User: A methionine sits in a loop beside largely hydrophobic strands on the target, a PqqD family protein from Bacteroidia.

The target sequence, possibly a single domain, is: MDIETLYKLKSRFATLSIGSELILVPITANVAKMNELFTLNETGKFIWENIKENTTVLDLENSMIETFSVDNITAKRDIDLFLNKLATIFGQ

The starting nanobody is: QLQLVESGGGLVQAGGSLRLSCTASGSGYNMGWFRQGPGKEREFVAYIDFSDGKPYYADSVKGRFTISRDNAKNTLYLQMNSLKSEDTAVYYCAAIVKDGEVHWVWGKGTRVTVSS

The two are predicted to dock like this:
Amino acid sequence: MDIETLYKLKSRFATLSIGSELILVPITANVAKMNELFTLNETGKFIWENIKENTTVLDLENSMIETFSVDNITAKRDIDLFLNKLATIFGQ
Amino acid sequence: QLQLVESGGGLVQAGGSLRLSCTASGSGYNMGWFRQGPGKEREFVAYIDFSDGKPYYADSVKGRFTISRDNAKNTLYLQMNSLKSEDTAVYYCAAIVKDGEVHWVWGKGTRVTVSS
């Protein structure tokens, strides 16, 4: 899933904070699992909140390195895992 | 154990209005409304964020329904205007609870029937 597609999909969810986690609640009629909840951990919450209209993968990597004090390999891996998780949920 | 009690359902003519209430036995929950029409799956209607009061609506109800909360009474409201036959459903109050995993706690529901 590319970043632009993910950015557009954000409007399909309400976001609710519980502790350091973010809960995604489907709000569109095309979601077959309207009563399903999706939990993002601290890293996933950060990525979700930092994706904007023109955000690049490199922008996200740099933001993660600065915020979490991780190396670029870890940042890239975590972003890839996050994007793959969402692609699975959304059938992309 | 969180308890949710809905009220305010009934029979209403198309184009009419109705207000649903849900009283919670505790405070501090992210709450919302779902509905289940005849032969359909339960679907999202509206949520309200506890911390900042931000509302969210299903596209099918935007501009017609308004969610609100009275924190002093632990009561959630759904104002339903310009009702359509498609709004006929059992309406459920719901809250998000974390007691290990995150899950919904549901009320027993209140029936809304919209007649032509």

Numbering runs sequentially along each chain, without an antibody scheme. How do they meet?

Expert: All structures and binding effects here come from computation rather than measurement. That methionine, target M34, lies against binder F44. The nanobody also covers target A14, L16, I23 and V25 on the strands, and I27, N35 and L37 in loops. This design is our first reference.

User: What happens with binder D to F at position 49 and W to L at position 104?

Expert: D49 touches target L16, while W104 contacts target V25, N35 and L37 and hydrogen-bonds to the N35 backbone. The modelled interface deteriorates, and no reliable pose emerges. Leucine cannot supply tryptophan's broad ring or side-chain hydrogen bond, but either change could be responsible.

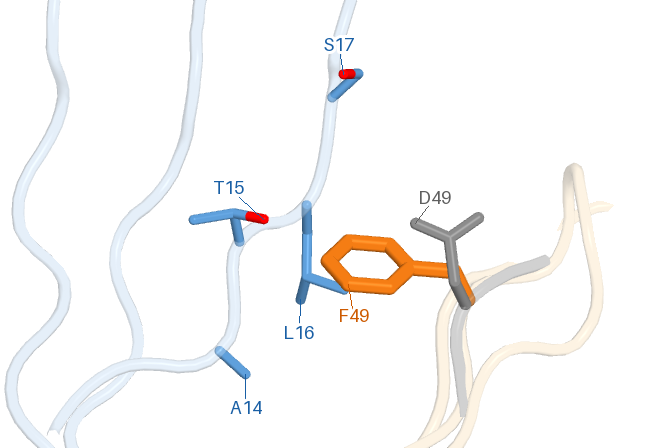
D to F at position 49, overlaid on the reference pose, with the old side chain gray, the new orange, and target A14, T15, L16 and S17 blue. Throughout, dashed lines are the polar contacts of just the one model drawn; the discussion ignores those that don't recur across predictions.

User: And Y to G at position 47?

Expert: Binder Y47 rests on target A14 and V25. The modelled interface deteriorates with this change. The variant's placement is uncertain, but removing the side chain probably leaves that hydrophobic patch uncovered.

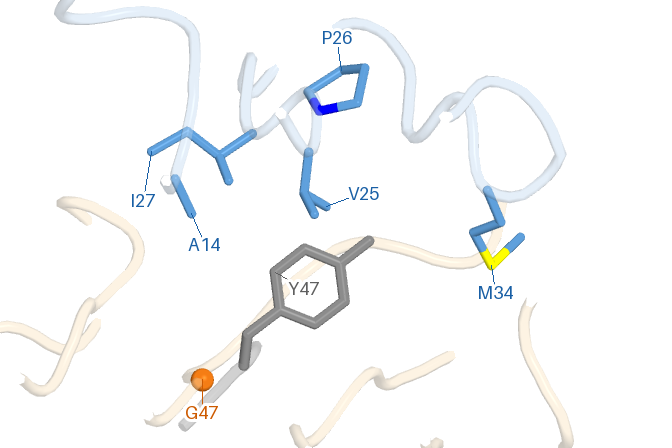
Y to G at position 47, near target A14, V25 and I27.

User: What about D to N at position 49 with I to L at position 96?

Expert: Both original residues touch target L16, and I96 also reaches target L37. Together, the changes make the modelled interface deteriorate. There is no dependable pose, and this variant alone cannot separate their effects.

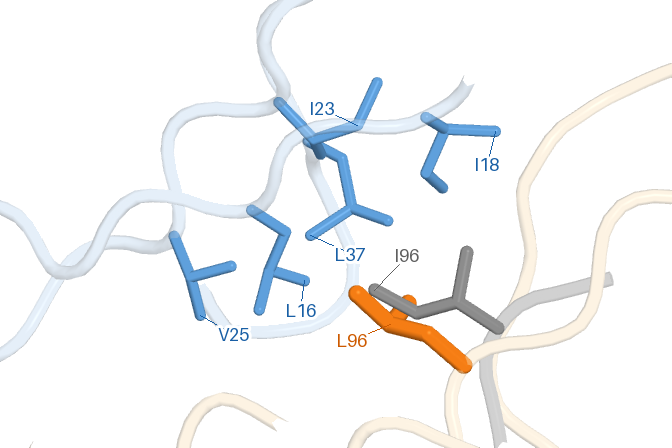
I to L at position 96, near target L16, V25 and L37.

User: How does Y to N at position 56 fare?

Expert: Binder Y56 lies against target A14. Here the modelled interface deteriorates, leaving the new contacts unresolved. A small polar amide may be a poor substitute for the ring's packing surface.

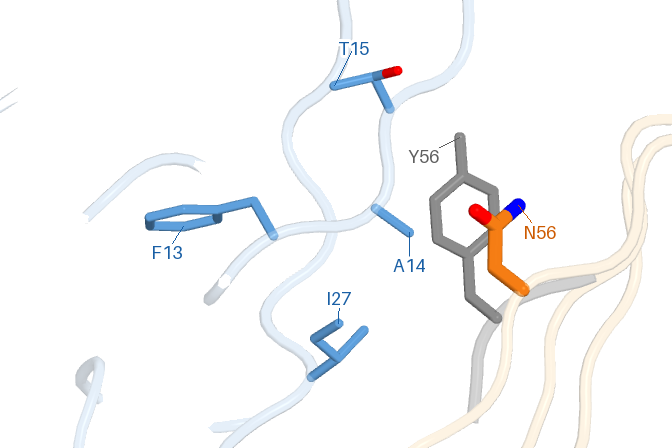
Y to N at position 56, with target F13, A14, T15 and I27.

User: And D to N at position 49 alone?

Expert: D49 starts against target L16. The modelled interface improves, and this variant becomes the reference. N49 hydrogen-bonds to the backbone of target T15, plausibly because its neutral amide can donate a bond where aspartate cannot. This also points to leucine at binder position 96 as the problem in the earlier pair.

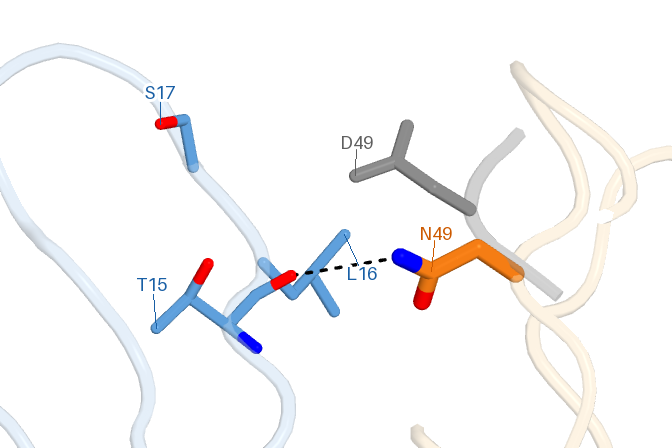
D to N at position 49, beside target T15, L16 and S17.

User: What does Y to V at position 56 do?

Expert: In this reference, Y56 touches target A14 and I27. The modelled interface deteriorates sharply, with no trustworthy pose. Valine is hydrophobic but probably too short to span those residues.

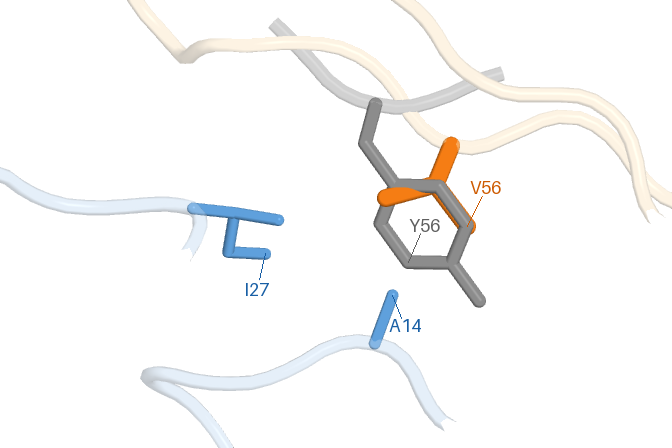
Y to V at position 56, with target A14 and I27.

User: And I to F at position 96?

Expert: Binder I96 sits against target L16 and L37. A large deterioration of the modelled interface follows. The variant cannot be placed reliably, though the ring may be too bulky for this space.

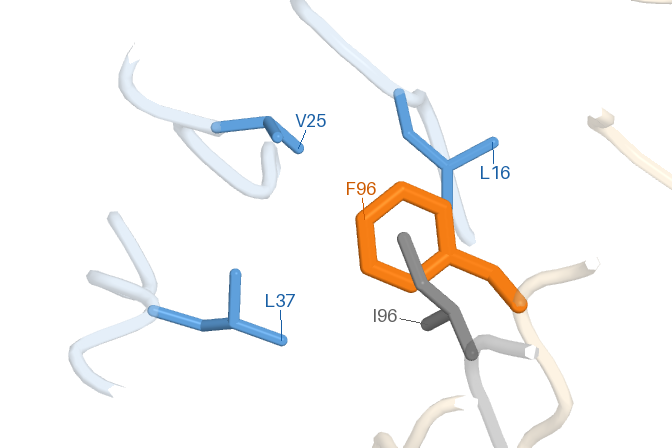
I to F at position 96, with target L16, V25 and L37.

User: What about N to V at position 30 with Y to I at position 47?

Expert: N30 touches target L16, and Y47 covers target A14 and V25. The modelled interface holds about level, so the reference stays. V30 still meets L16, I47 keeps only V25, and binder Y29 gains target I18. Gains and losses may cancel.

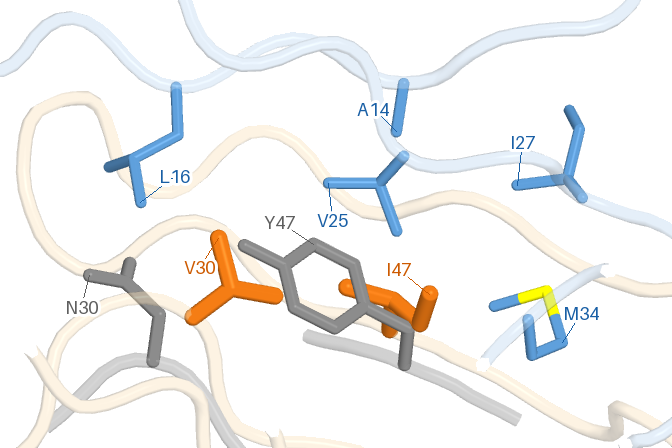
Y to I at position 47 and N to V at position 30, near target A14, L16 and V25.

User: And Y to F at position 47?

Expert: The tyrosine contacts target A14 and V25. Without its hydroxyl, the modelled interface improves, and F47 joins the reference. The ring now lies on target A14 and L16, suggesting that a wholly nonpolar side chain settles better on this strand surface.

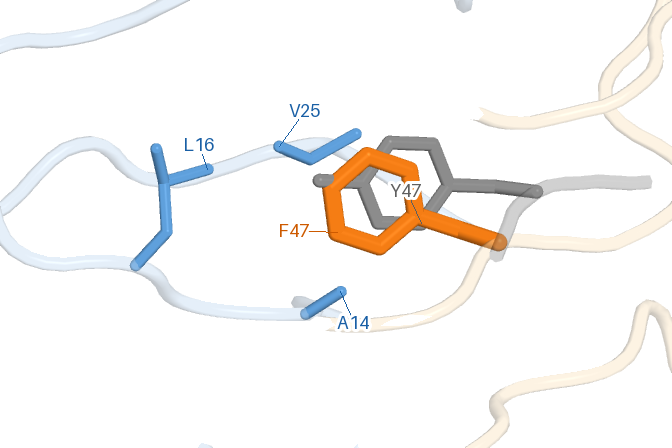
Y to F at position 47, with target A14, L16 and V25.

User: What comes of G to S at position 28?

Expert: Binder G28 has no persistent target contact. The modelled interface is essentially unchanged, and serine is not kept. It makes no lasting contact either, which may explain the result, although binder V102 picks up target L37.

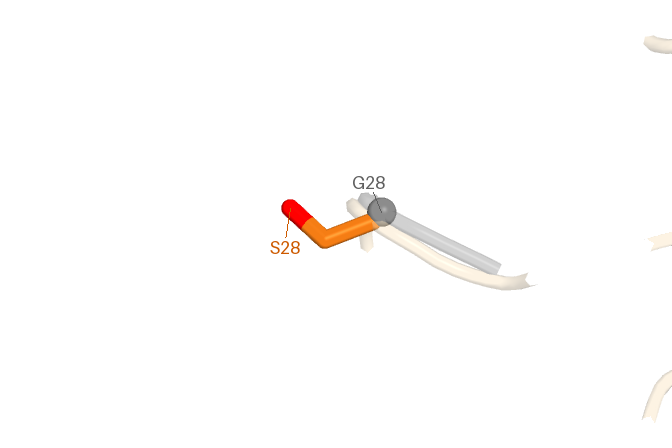
G to S at position 28, with no target residue close enough to draw.

User: How about N to V at position 49 with V to I at position 102?

Expert: N49 bonds to the target T15 backbone, and V102 touches target I23. The modelled interface deteriorates. V49 rests on target L16, while I102 retains I23. Binder F47 trades target A14 for V25, and binder K98 loses target I18. The missing hydrogen bond is a plausible cause, but neither change is isolated.

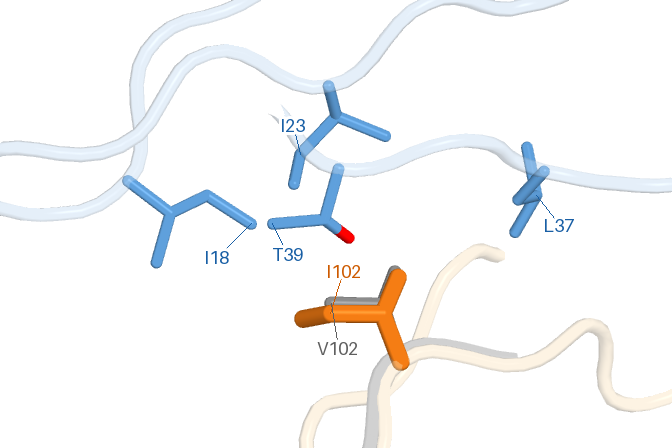
V to I at position 102, near target I18, I23 and L37.

User: And H to R at position 103?

Expert: Binder H103 only grazes target L37. The modelled interface stays much the same, and the reference stands. Arginine also just brushes L37, while binder F47 gains target V25. Position 103 seems peripheral.

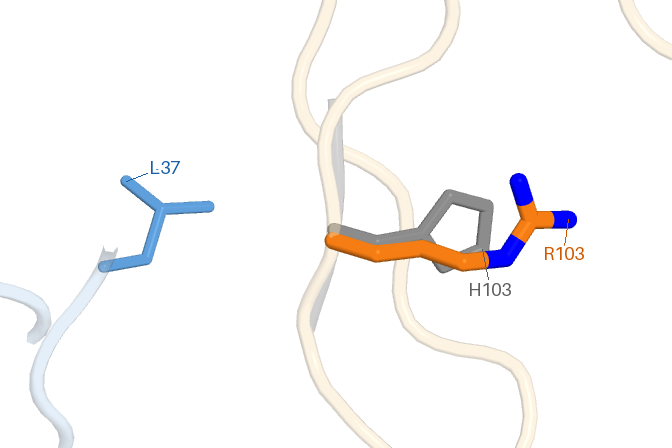
H to R at position 103, beside target L37.

User: What about N to G at position 30 with E to R at position 101?

Expert: N30 contacts target L16, whereas E101 has no stable target partner. The modelled interface improves, and both changes enter the reference. G30 hardly reaches L16, and R101 remains unengaged. Binder Y29 gains target L16 and I18, binder F47 gains target V25, and binder K98 loses I18. Glycine may let Y29 settle closer, but the charge reversal could also contribute.

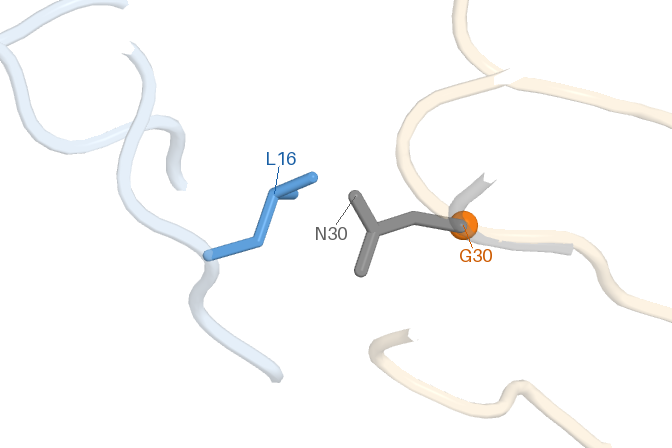
N to G at position 30, beside target L16.

User: And F to S at position 47?

Expert: F47 now spans target A14, L16 and V25. The modelled interface deteriorates severely. Serine merely skims A14, and although binder I96 gains L16, that apparently cannot replace the lost hydrophobic cover.

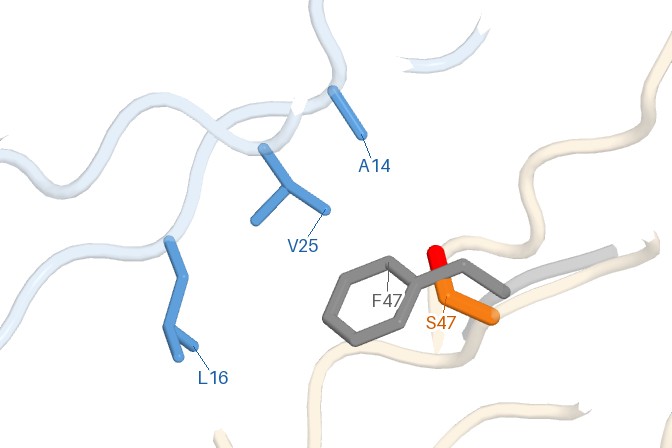
F to S at position 47, with target A14, L16 and V25.

User: What does Y to M at position 56 do?

Expert: Here Y56 touches target A14 and hydrogen-bonds to the target T15 backbone. With methionine, the modelled interface deteriorates. M56 keeps A14 but lacks that bond, and binder W104 loses its bond to the target N35 backbone. Tyrosine's ring and hydroxyl may together help position the nanobody.

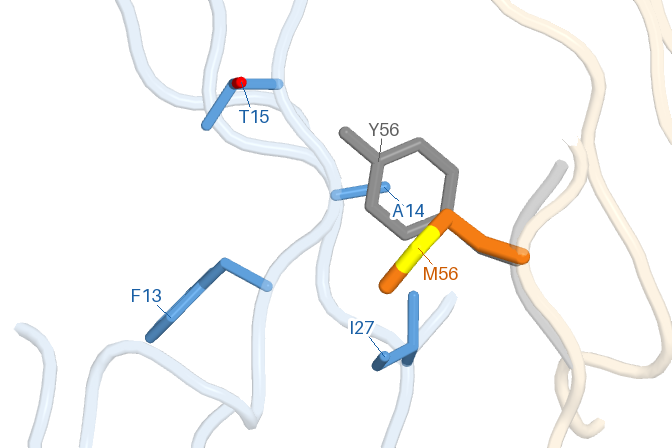
Y to M at position 56, with target F13, A14, T15 and I27.

User: And I to Y at position 96?

Expert: I96 contacts target L37 in this reference. The modelled interface deteriorates greatly, and no credible pose appears. Taken with the leucine and phenylalanine variants, this suggests a space suited to isoleucine's particular size and branching.

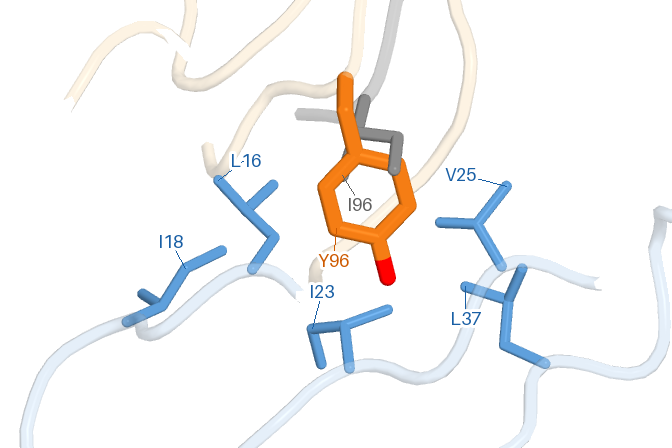
I to Y at position 96, near target L16, V25 and L37.

User: Which design comes out best overall?

Expert: It carries N to G at position 30, Y to F at position 47, D to N at position 49 and E to R at position 101. Its modelled interface improves greatly over the start and is predicted with confidence.

Its sequence is: QLQLVESGGGLVQAGGSLRLSCTASGSGYGMGWFRQGPGKEREFVAFINFSDGKPYYADSVKGRFTISRDNAKNTLYLQMNSLKSEDTAVYYCAAIVKDGRVHWVWGKGTRVTVSS

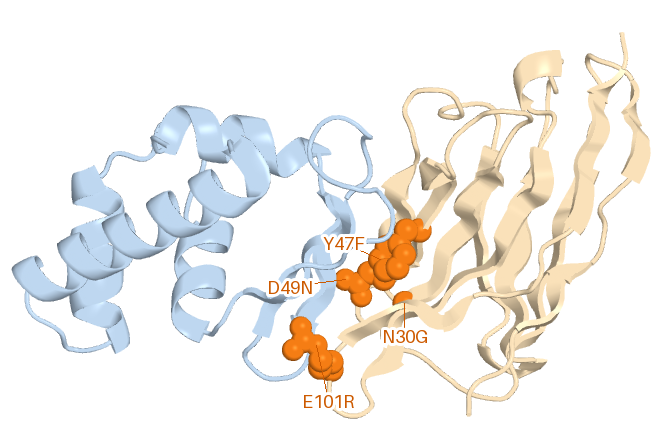
The whole final complex, with the target pale blue, the binder pale orange and side chains that differ from the start as orange spheres.

User: What does this target want from a binder?

Expert: The predictions favor hydrophobic cover combined with hydrogen bonds to the target backbone. On the strands, that means a nonpolar ring at binder position 47 over target A14, L16 and V25, with a neutral amide at 49 and tyrosine at 56 both bonding to target T15. Binder Y29 and V102 extend the cover across target L16, I18 and I23.

At the loops, binder I96 meets target L37, binder F34 and F44 cover target M34, and binder W104 and W106 lie against target N35, with W104 bonding to its backbone. Support for these aromatics comes mainly from their contacts, and binder G30 and R101 are supported only as a pair.

The predictions disfavor tiny side chains at binder position 47, aspartate at 49, replacing the tyrosine at 56, and aromatic rings or probably even leucine at 96.